The target is a DUF7674 domain-containing protein from Cytophagales: MNFIIVKPQLSKEELIELIIKEFPPTKEDILDEIYEGLIHLQVGVLADYTNQCIQKSRFDEVSRIFQFFDAVIDKVDSETDNAFYVSFLEHIDMDDGSNKQNEAIKLLPKKYLEAYKGLRNFS

The starting binder is a nanobody: EVQLVESGGGLVQTGGSLRLSCTASGSITSFYFMGWYRQVPGTQYELVAGIISDGSAIYEDSVKGRFTISRDNAKNTLYLQMNSLKPEDTGMYYCAGKRKGPPKLSWGQGTQVTVSS

Here is the predicted structure of the unmutated complex.
Amino acid sequence: MNFIIVKPQLSKEELIELIIKEFPPTKEDILDEIYEGLIHLQVGVLADYTNQCIQKSRFDEVSRIFQFFDAVIDKVDSETDNAFYVSFLEHIDMDDGSNKQNEAIKLLPKKYLEAYKGLRNFS
Amino acid sequence: EVQLVESGGGLVQTGGSLRLSCTASGSITSFYFMGWYRQVPGTQYELVAGIISDGSAIYEDSVKGRFTISRDNAKNTLYLQMNSLKPEDTGMYYCAGKRKGPPKLSWGQGTQVTVSS
Repeated sequence: MNFIIVKPQLSKEELIELIIKEFPPTKEDILDEIYEGLIHLQVGVLADYTNQCIQKSRFDEVSRIFQFFDAVIDKVDSETDNAFYVSFLEHIDMDDGSNKQNEAIKLLPKKYLEAYKGLRNFS
Repeated sequence: EVQLVESGGGLVQTGGSLRLSCTASGSITSFYFMGWYRQVPGTQYELVAGIISDGSAIYEDSVKGRFTISRDNAKNTLYLQMNSLKPEDTGMYYCAGKRKGPPKLSWGQGTQVTVSS
């Protein structure tokens, strides 16, 4: 029985172009030359942006970010998938009990909630 | 405010080995990325090797198979084992780390590696 080789629908380069197109405030940090080739750092910028949006009560933008994550997570390679969990999802502060963070976690699709809680429990 | 301090640089002959160390003033587990960068004066910084919090490593193509990055969380130390050194490996080597949120990268002051022919 031969292994089935599955290629992702989105390359890392295509994903980065989508992120900066959809979330222009992330562009300068994501394209920092020091971050080149480091997908964990690049998706970490999106987490930082999400946290900023939460603190500014920009919940329409937080919702857009989570919808983007949900739309791309099944289309990326395994390294990028891992980065989205450990460097994006895990990095978003939604569990301190504040009104802002309580509003934000309601916007996370429920299918990611168990993973989020697990990641934060070990962080 | 975590400080990174490199050591282990020096002069070595082609084919030789060096081990660079980067010791943090606090816990390195707060860095979800740590790496070694090198610079030849007048050029951009070049990532040599990086390590993610899950232990996975990334290497520049020219050092693959010769260099090994590792971290020892108990000693708050990042290492770069450099084998089969070549003159083109000569440069200032910097330790860097990234925690979530600002500031971007924390940098050490660098350690010189010089490989003689």

The site is mostly helical, combining hydrophobic target residues (Ile34, Tyr35, Leu38, Leu41, Val86, Phe122) with polar and acidic ones, including His40, Asp48, Asn51, Glu90, His91 and Asp93. Numbering is sequential along each chain, not by an antibody scheme. Mutated residues belong to the binder, and the residues they contact to the target. All structures and effects come from comparing computed models, not from measurements. The parent is the best design so far, initially the starting nanobody.

## Trial 1

Problem: Lys98 lies against target Leu41, and the Gly101 backbone hydrogen-bonds to Asp48. What follows from mutating Lys98 to Ile and Gly101 to Asn, both in CDR3?

Solution: The pair is predicted to impair binding greatly. No reliable pose emerges, so contacts cannot explain why.

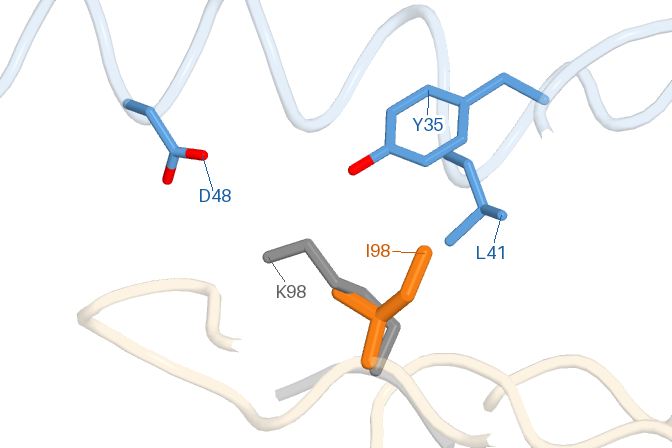
Lys98 to Ile, overlaid on the parent's pose, with the old side chain gray, the new orange, and target Tyr35, Leu41 and Asp48 blue. Only one of the repeated predictions is pictured each time, with dashes for its possible hydrogen bonds; the text follows the consensus of the predictions, so the two can differ.

## Trial 2

Problem: Ile52 in CDR2 touches target His40, Arg99 in CDR3 has no steady partner, and Gly101 bonds to Asp48. How do Ile52 to Val, Arg99 to Gln and Gly101 to Asn fare?

Solution: The predicted effect is strongly negative. Val52 still touches His40 and Gln99 stays free, but Asn101 loses the Asp48 bond, a possible cause.

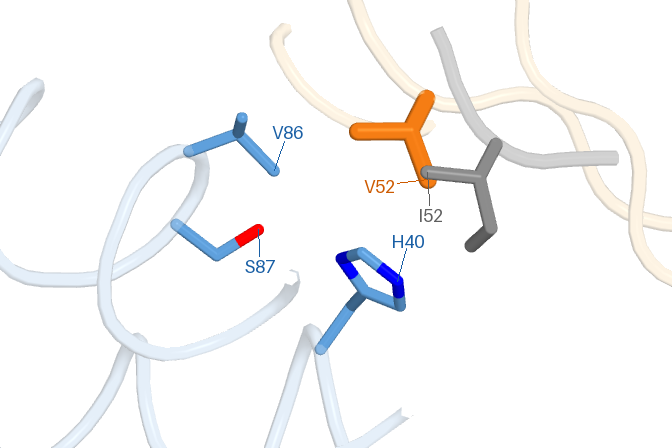
Ile52 to Val, with target His40, Val86 and Ser87.

## Trial 3

Problem: Ile58 in CDR2 grazes target Leu38 and Glu79, while Gly101 bonds to Asp48. What do Ile58 to Phe and Gly101 to Ala do?

Solution: They are predicted to weaken binding sharply. Both add bulk, but without a dependable pose the cause is unclear.

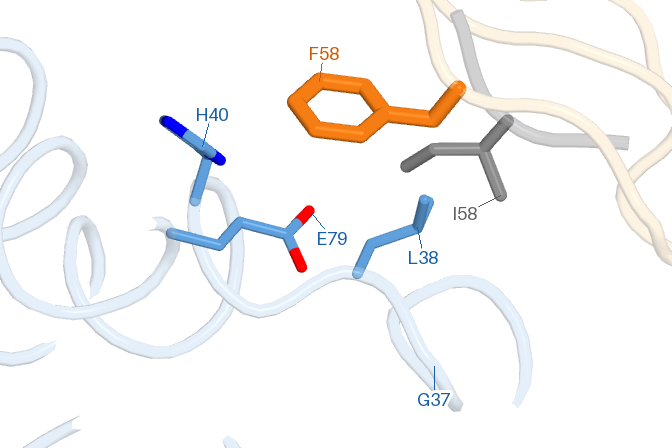
Ile58 to Phe, with target Leu38, His40 and Glu79.

## Trial 4

Problem: Tyr32 in CDR1 rests on target Leu41 and His91, and Gly101 bonds to Asp48. What about Tyr32 to Phe with Gly101 to Glu?

Solution: This is computed to be highly unfavorable, and the binder's placement is uncertain. Repulsion between Glu101 and target Asp48 is one possibility.

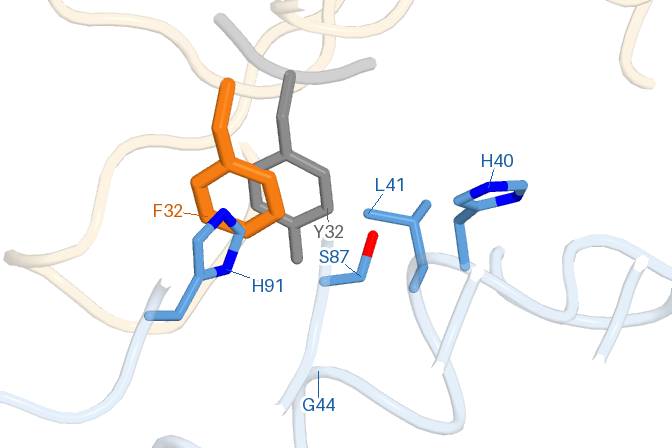
Tyr32 to Phe, with target Leu41 and His91.

## Trial 5

Problem: The same contacts with target Leu41, His91 and Asp48 are at stake. How do Tyr32 to Leu and Gly101 to Arg compare with the parent?

Solution: The variant is predicted to bind much more weakly. Leu32 retains only His91, and Arg101 merely brushes Asp93. Binder Pro103 now meets Asp48, apparently too little compensation.

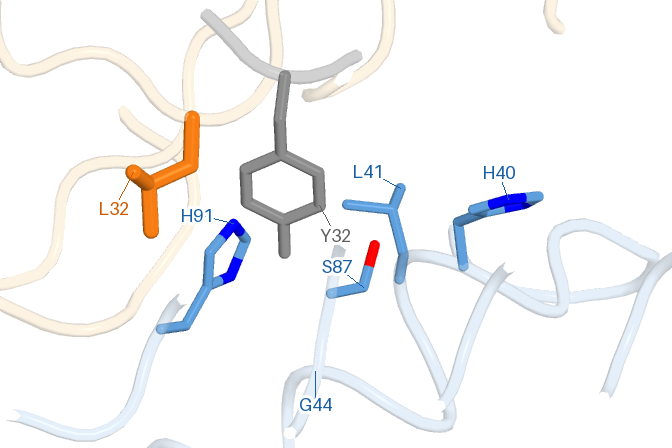
Tyr32 to Leu, with target Leu41 and His91.

## Trial 6

Problem: Tyr32 contacts target Leu41 and His91, and Ile52 contacts His40. What results from Tyr32 to Phe plus Ile52 to Val?

Solution: The predicted effect is negative. A hydroxyl and a methyl group are removed, yet both residues keep their partners, leaving the decline unexplained.

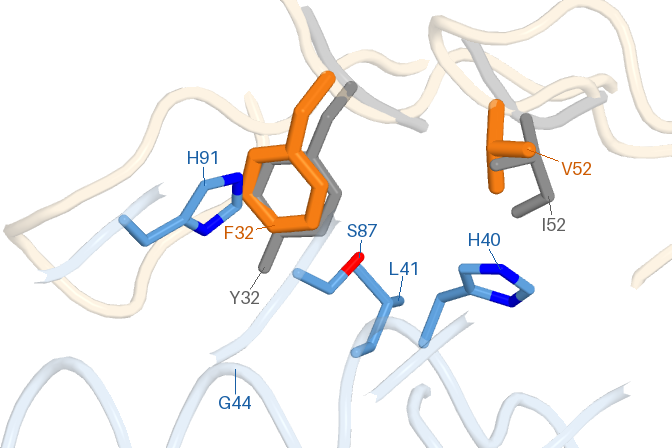
Tyr32 to Phe and Ile52 to Val, with target His40, Leu41 and His91.

## Trial 7

Problem: Tyr32 spans target Leu41 and His91. Lys100 in CDR3 touches His91 and forms a salt bridge with Asp93, near the like-charged target Arg120. How do Tyr32 to Ile and Lys100 to Arg fare?

Solution: They are predicted to impair binding severely. Arg100 keeps the lysine's contacts, but Ile32 loses Leu41 and binder Phe33 loses Leu38. A branched side chain may substitute poorly for the broad ring.

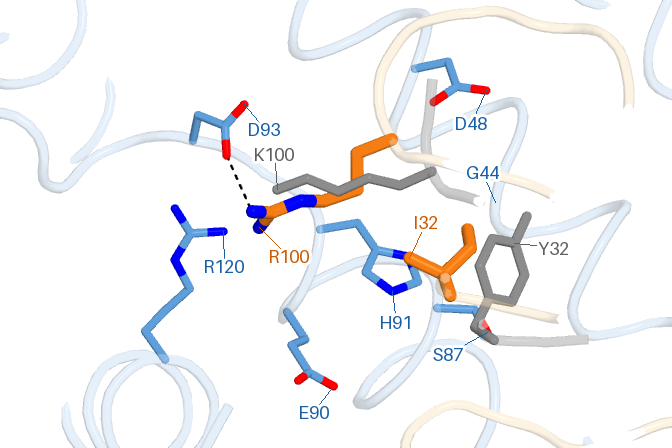
Lys100 to Arg and Tyr32 to Ile, with target His91, Asp93 and Arg120.

## Trial 8

Problem: Ser30 in CDR1 makes no lasting contact, and Ile52 touches target His40. What do Ser30 to Ile and Ile52 to Val do?

Solution: They are predicted to improve binding, and both enter the parent. Val52 keeps His40, Ile30 remains free, and binder Lys100 gains a hydrogen bond to the target His91 backbone. The benefit may be indirect, through a shift in how the loops sit.

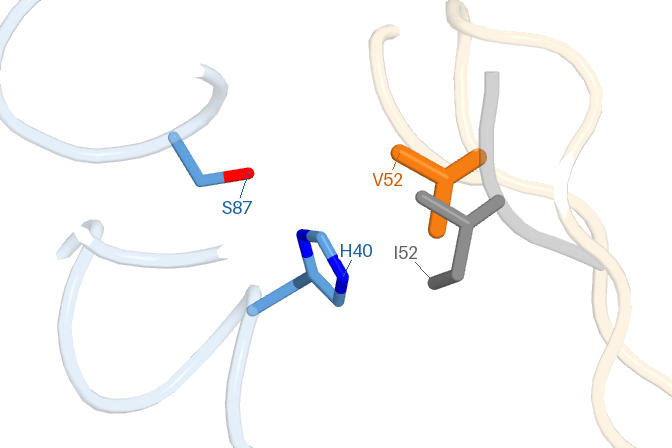
Ile52 to Val, with target His40 and Ser87.

## Trial 9

Problem: Phe33 in CDR1 covers target Leu38 and Leu41, and Gly101 bonds to Asp48. What follows from Phe33 to Trp with Gly101 to Asn?

Solution: The pair is computed to be very unfavorable. No trustworthy pose is available to show why.

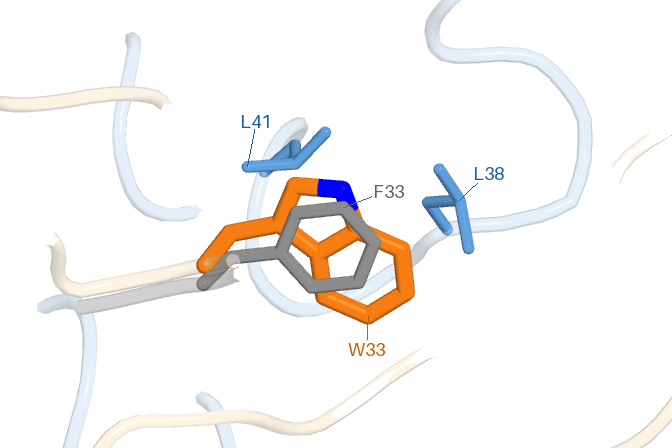
Phe33 to Trp, overlaid on the parent's pose, with target Leu38 and Leu41.

## Trial 10

Problem: Phe33 sits on those two target leucines, while Pro102 in CDR3 has no steady partner. What about Phe33 to Trp with Pro102 to Val?

Solution: Predicted binding is essentially unchanged, and the parent stays. Trp33 keeps both leucines, Val102 grazes Tyr35, and binder Lys100 loses its His91 hydrogen bond. The hydrophobic patch seems to tolerate a larger ring here.

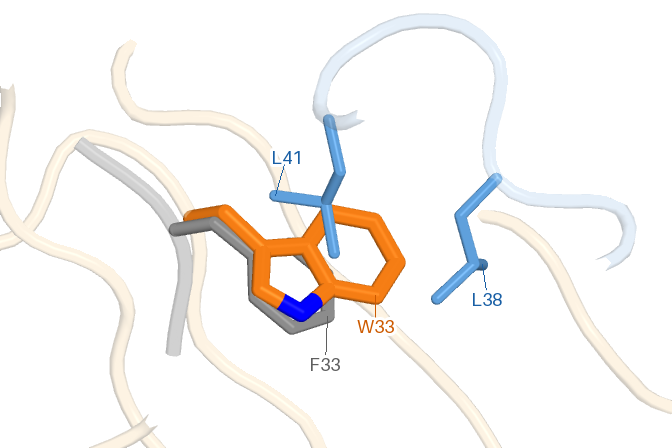
Phe33 to Trp, with target Leu38 and Leu41.

## Trial 11

Problem: Gly101 bonds to target Asp48, and neighboring Pro102 lacks a stable contact. How do Gly101 to Asn and Pro102 to Val fare?

Solution: The variant is predicted to bind more tightly and becomes the parent. Asn101 keeps the backbone bond to Asp48 and also touches and hydrogen-bonds to Asn51, while Val102 brushes Asp48. Binder Ile58 gains Leu38, and binder Pro103 loses Asp29. Asn101 appeared in three losing variants that retained Pro102, so replacing the rigid proline may let its amide reach Asn51, although those variants also carried other mutations.

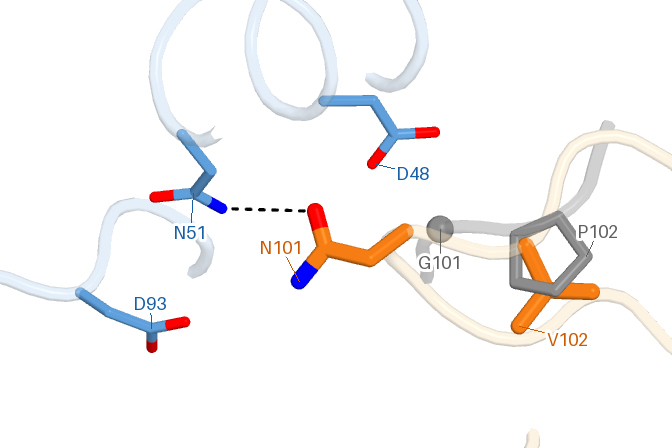
Gly101 to Asn and Pro102 to Val, with target Asp48, Asn51 and Asp93.

## Trial 12

Problem: Val52 touches target His40, and Asn101 engages Asp48 and Asn51. What results from Val52 to Lys plus Asn101 to Arg?

Solution: The predicted effect is strongly negative, with no reliable pose. Long, charged side chains may fit poorly where compact ones sat.

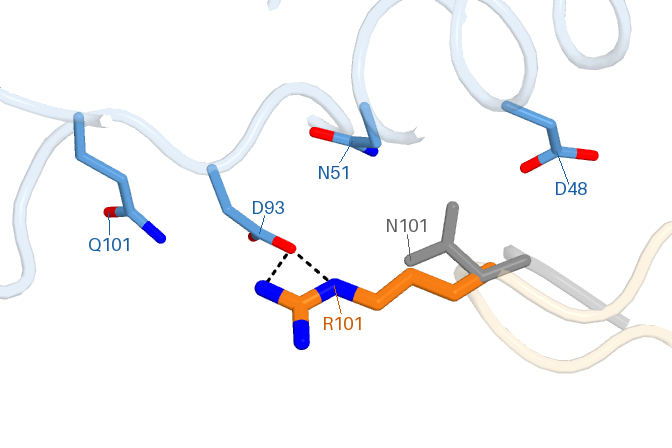
Asn101 to Arg, with target Asp48, Asn51 and Asp93.

## Trial 13

Problem: Val52 meets target His40, and Leu105 in CDR3 lies on Ile34 and Tyr35. What do Val52 to Gly and Leu105 to Trp do?

Solution: They are predicted to weaken binding greatly. Trp105 adds contact with Leu41 and a hydrogen bond to Tyr35, but Gly52 loses His40. Binder Asp54, Ile58 and Lys98 also lose Asn82, Leu38 and Tyr35, respectively. Loosening of CDR2 plausibly outweighs the additions.

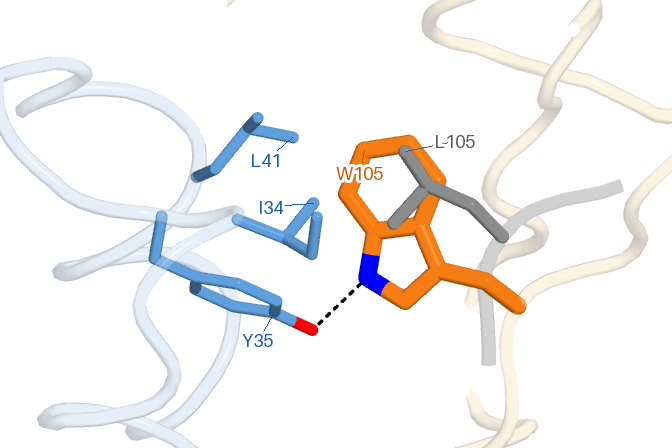
Leu105 to Trp, with target Ile34, Tyr35 and Leu41.

## Trial 14

Problem: Asp54 in CDR2 hydrogen-bonds to target Asn82, and the backbone of Pro103 in CDR3 to Tyr35. What about Asp54 to Glu with Pro103 to Trp?

Solution: This is computed to be unfavorable. Both bonds survive and Trp103 gains Asp29, so the contacts do not account for the result.

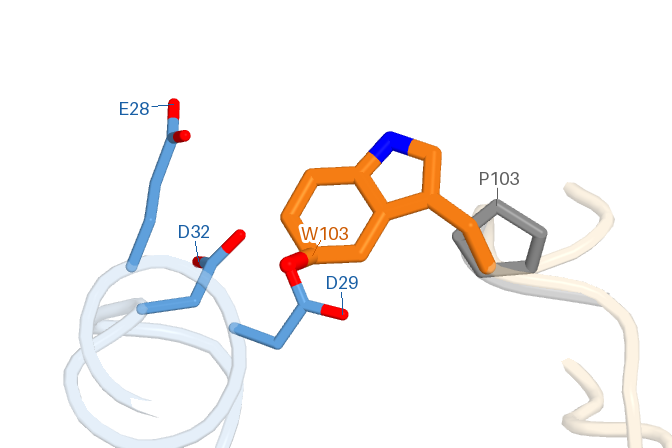
Pro103 to Trp, with target Glu28, Asp29 and Asp32.

## Trial 15

Problem: Phe33 covers target Leu38 and Leu41, and Asp54 bonds to Asn82. How do Phe33 to Leu and Asp54 to Ser fare?

Solution: The variant is predicted to bind far more weakly and cannot be placed reliably. Losing the aromatic ring may matter, but neither mutation is tested alone.

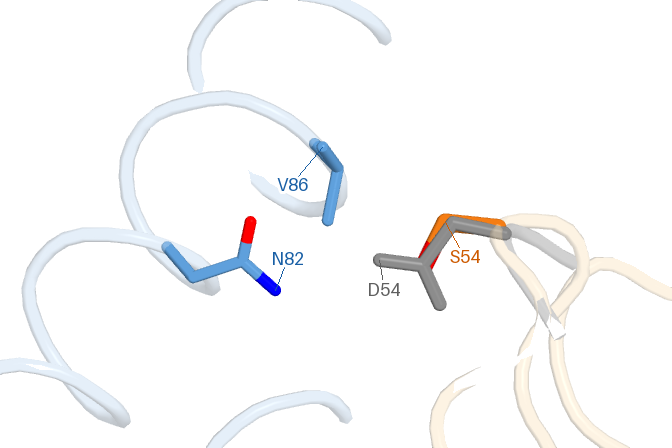
Asp54 to Ser, overlaid on the parent's pose, with target Asn82 and Val86.

## Trial 16

Problem: Asp54 bonds to target Asn82, while binder Ala57 (CDR2) and Arg99 have no steady partners. What follows from Asp54 to Arg, Ala57 to Thr and Arg99 to Gln?

Solution: The trio is predicted to strengthen binding and is carried forward. Arg54 trades Asn82 for a salt bridge with Glu90 and packing against Val86 and Phe122. Thr57 and Gln99 remain free. Arginine's long stem and positive tip seem to suit this hydrophobic and acidic patch, though its contribution is not isolated.

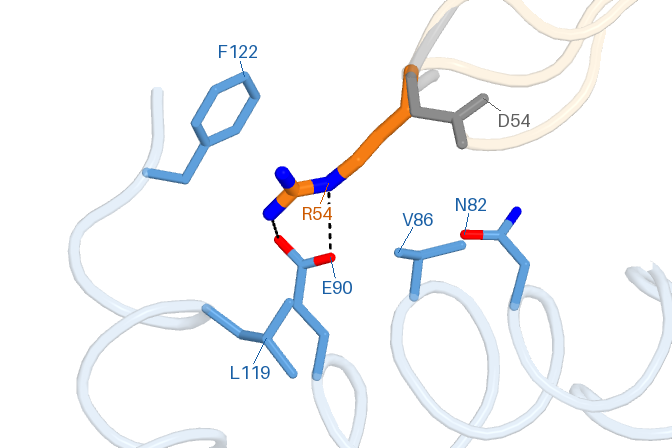
Asp54 to Arg, with target Asn82, Val86, Glu90 and Phe122.

## Trial 17

Problem: Tyr32 touches target Leu41 and His91, Val52 touches His40, and Lys98 meets Leu41 while forming a salt bridge with Asp48. What do Tyr32 to Asn, Val52 to Lys and Lys98 to Leu do?

Solution: They are predicted to impair binding severely, leaving no dependable pose. Removing both a ring and a charge pair may contribute.

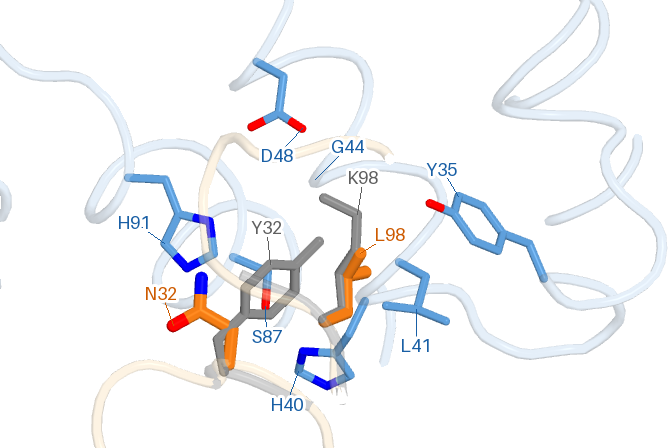
Tyr32 to Asn and Lys98 to Leu, overlaid on the parent's pose, with target Leu41, Asp48 and His91.

## The final design

The best design, from trial 16, is: EVQLVESGGGLVQTGGSLRLSCTASGSITIFYFMGWYRQVPGTQYELVAGIVSRGSTIYEDSVKGRFTISRDNAKNTLYLQMNSLKPEDTGMYYCAGKQKNVPKLSWGQGTQVTVSS

It carries Ser30 to Ile, Ile52 to Val, Asp54 to Arg, Ala57 to Thr, Arg99 to Gln, Gly101 to Asn and Pro102 to Val. It is predicted to bind much more tightly than the start, with a confidently modelled interface.

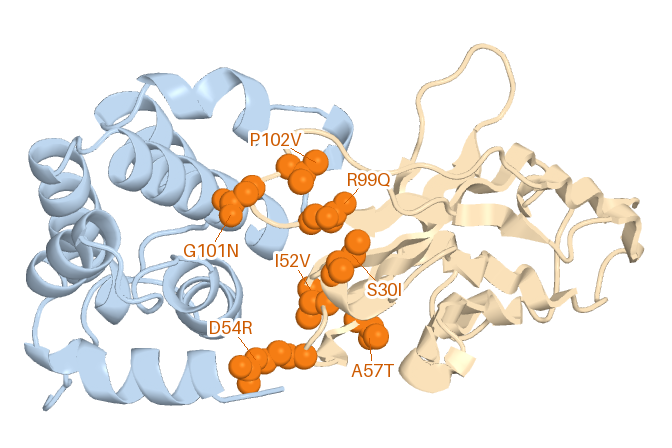
The final complex, with the target pale blue, the binder pale orange and mutated side chains as orange spheres.

The predictions favor aromatic binder residues at 32 and 33, over target Leu38, Leu41 and His91, and a compact hydrophobic residue at 52 against His40. Binder Tyr37, Tyr45, Leu105 and Trp107 surround target Ile34. Around this core, binder Arg54, Lys98 and Lys100 pair with target Glu90, Asp48 and Asp93, respectively, and binder Asn101 reaches target Asn51 when accompanied by Val102.

The predictions disfavor variants that replace binder Tyr32 or Lys98, remove the ring at 33, put Gly or Lys at 52, or change Gly101 while keeping Pro102. Because every trial combines mutations, these preferences are firmer for the combinations than for any single residue.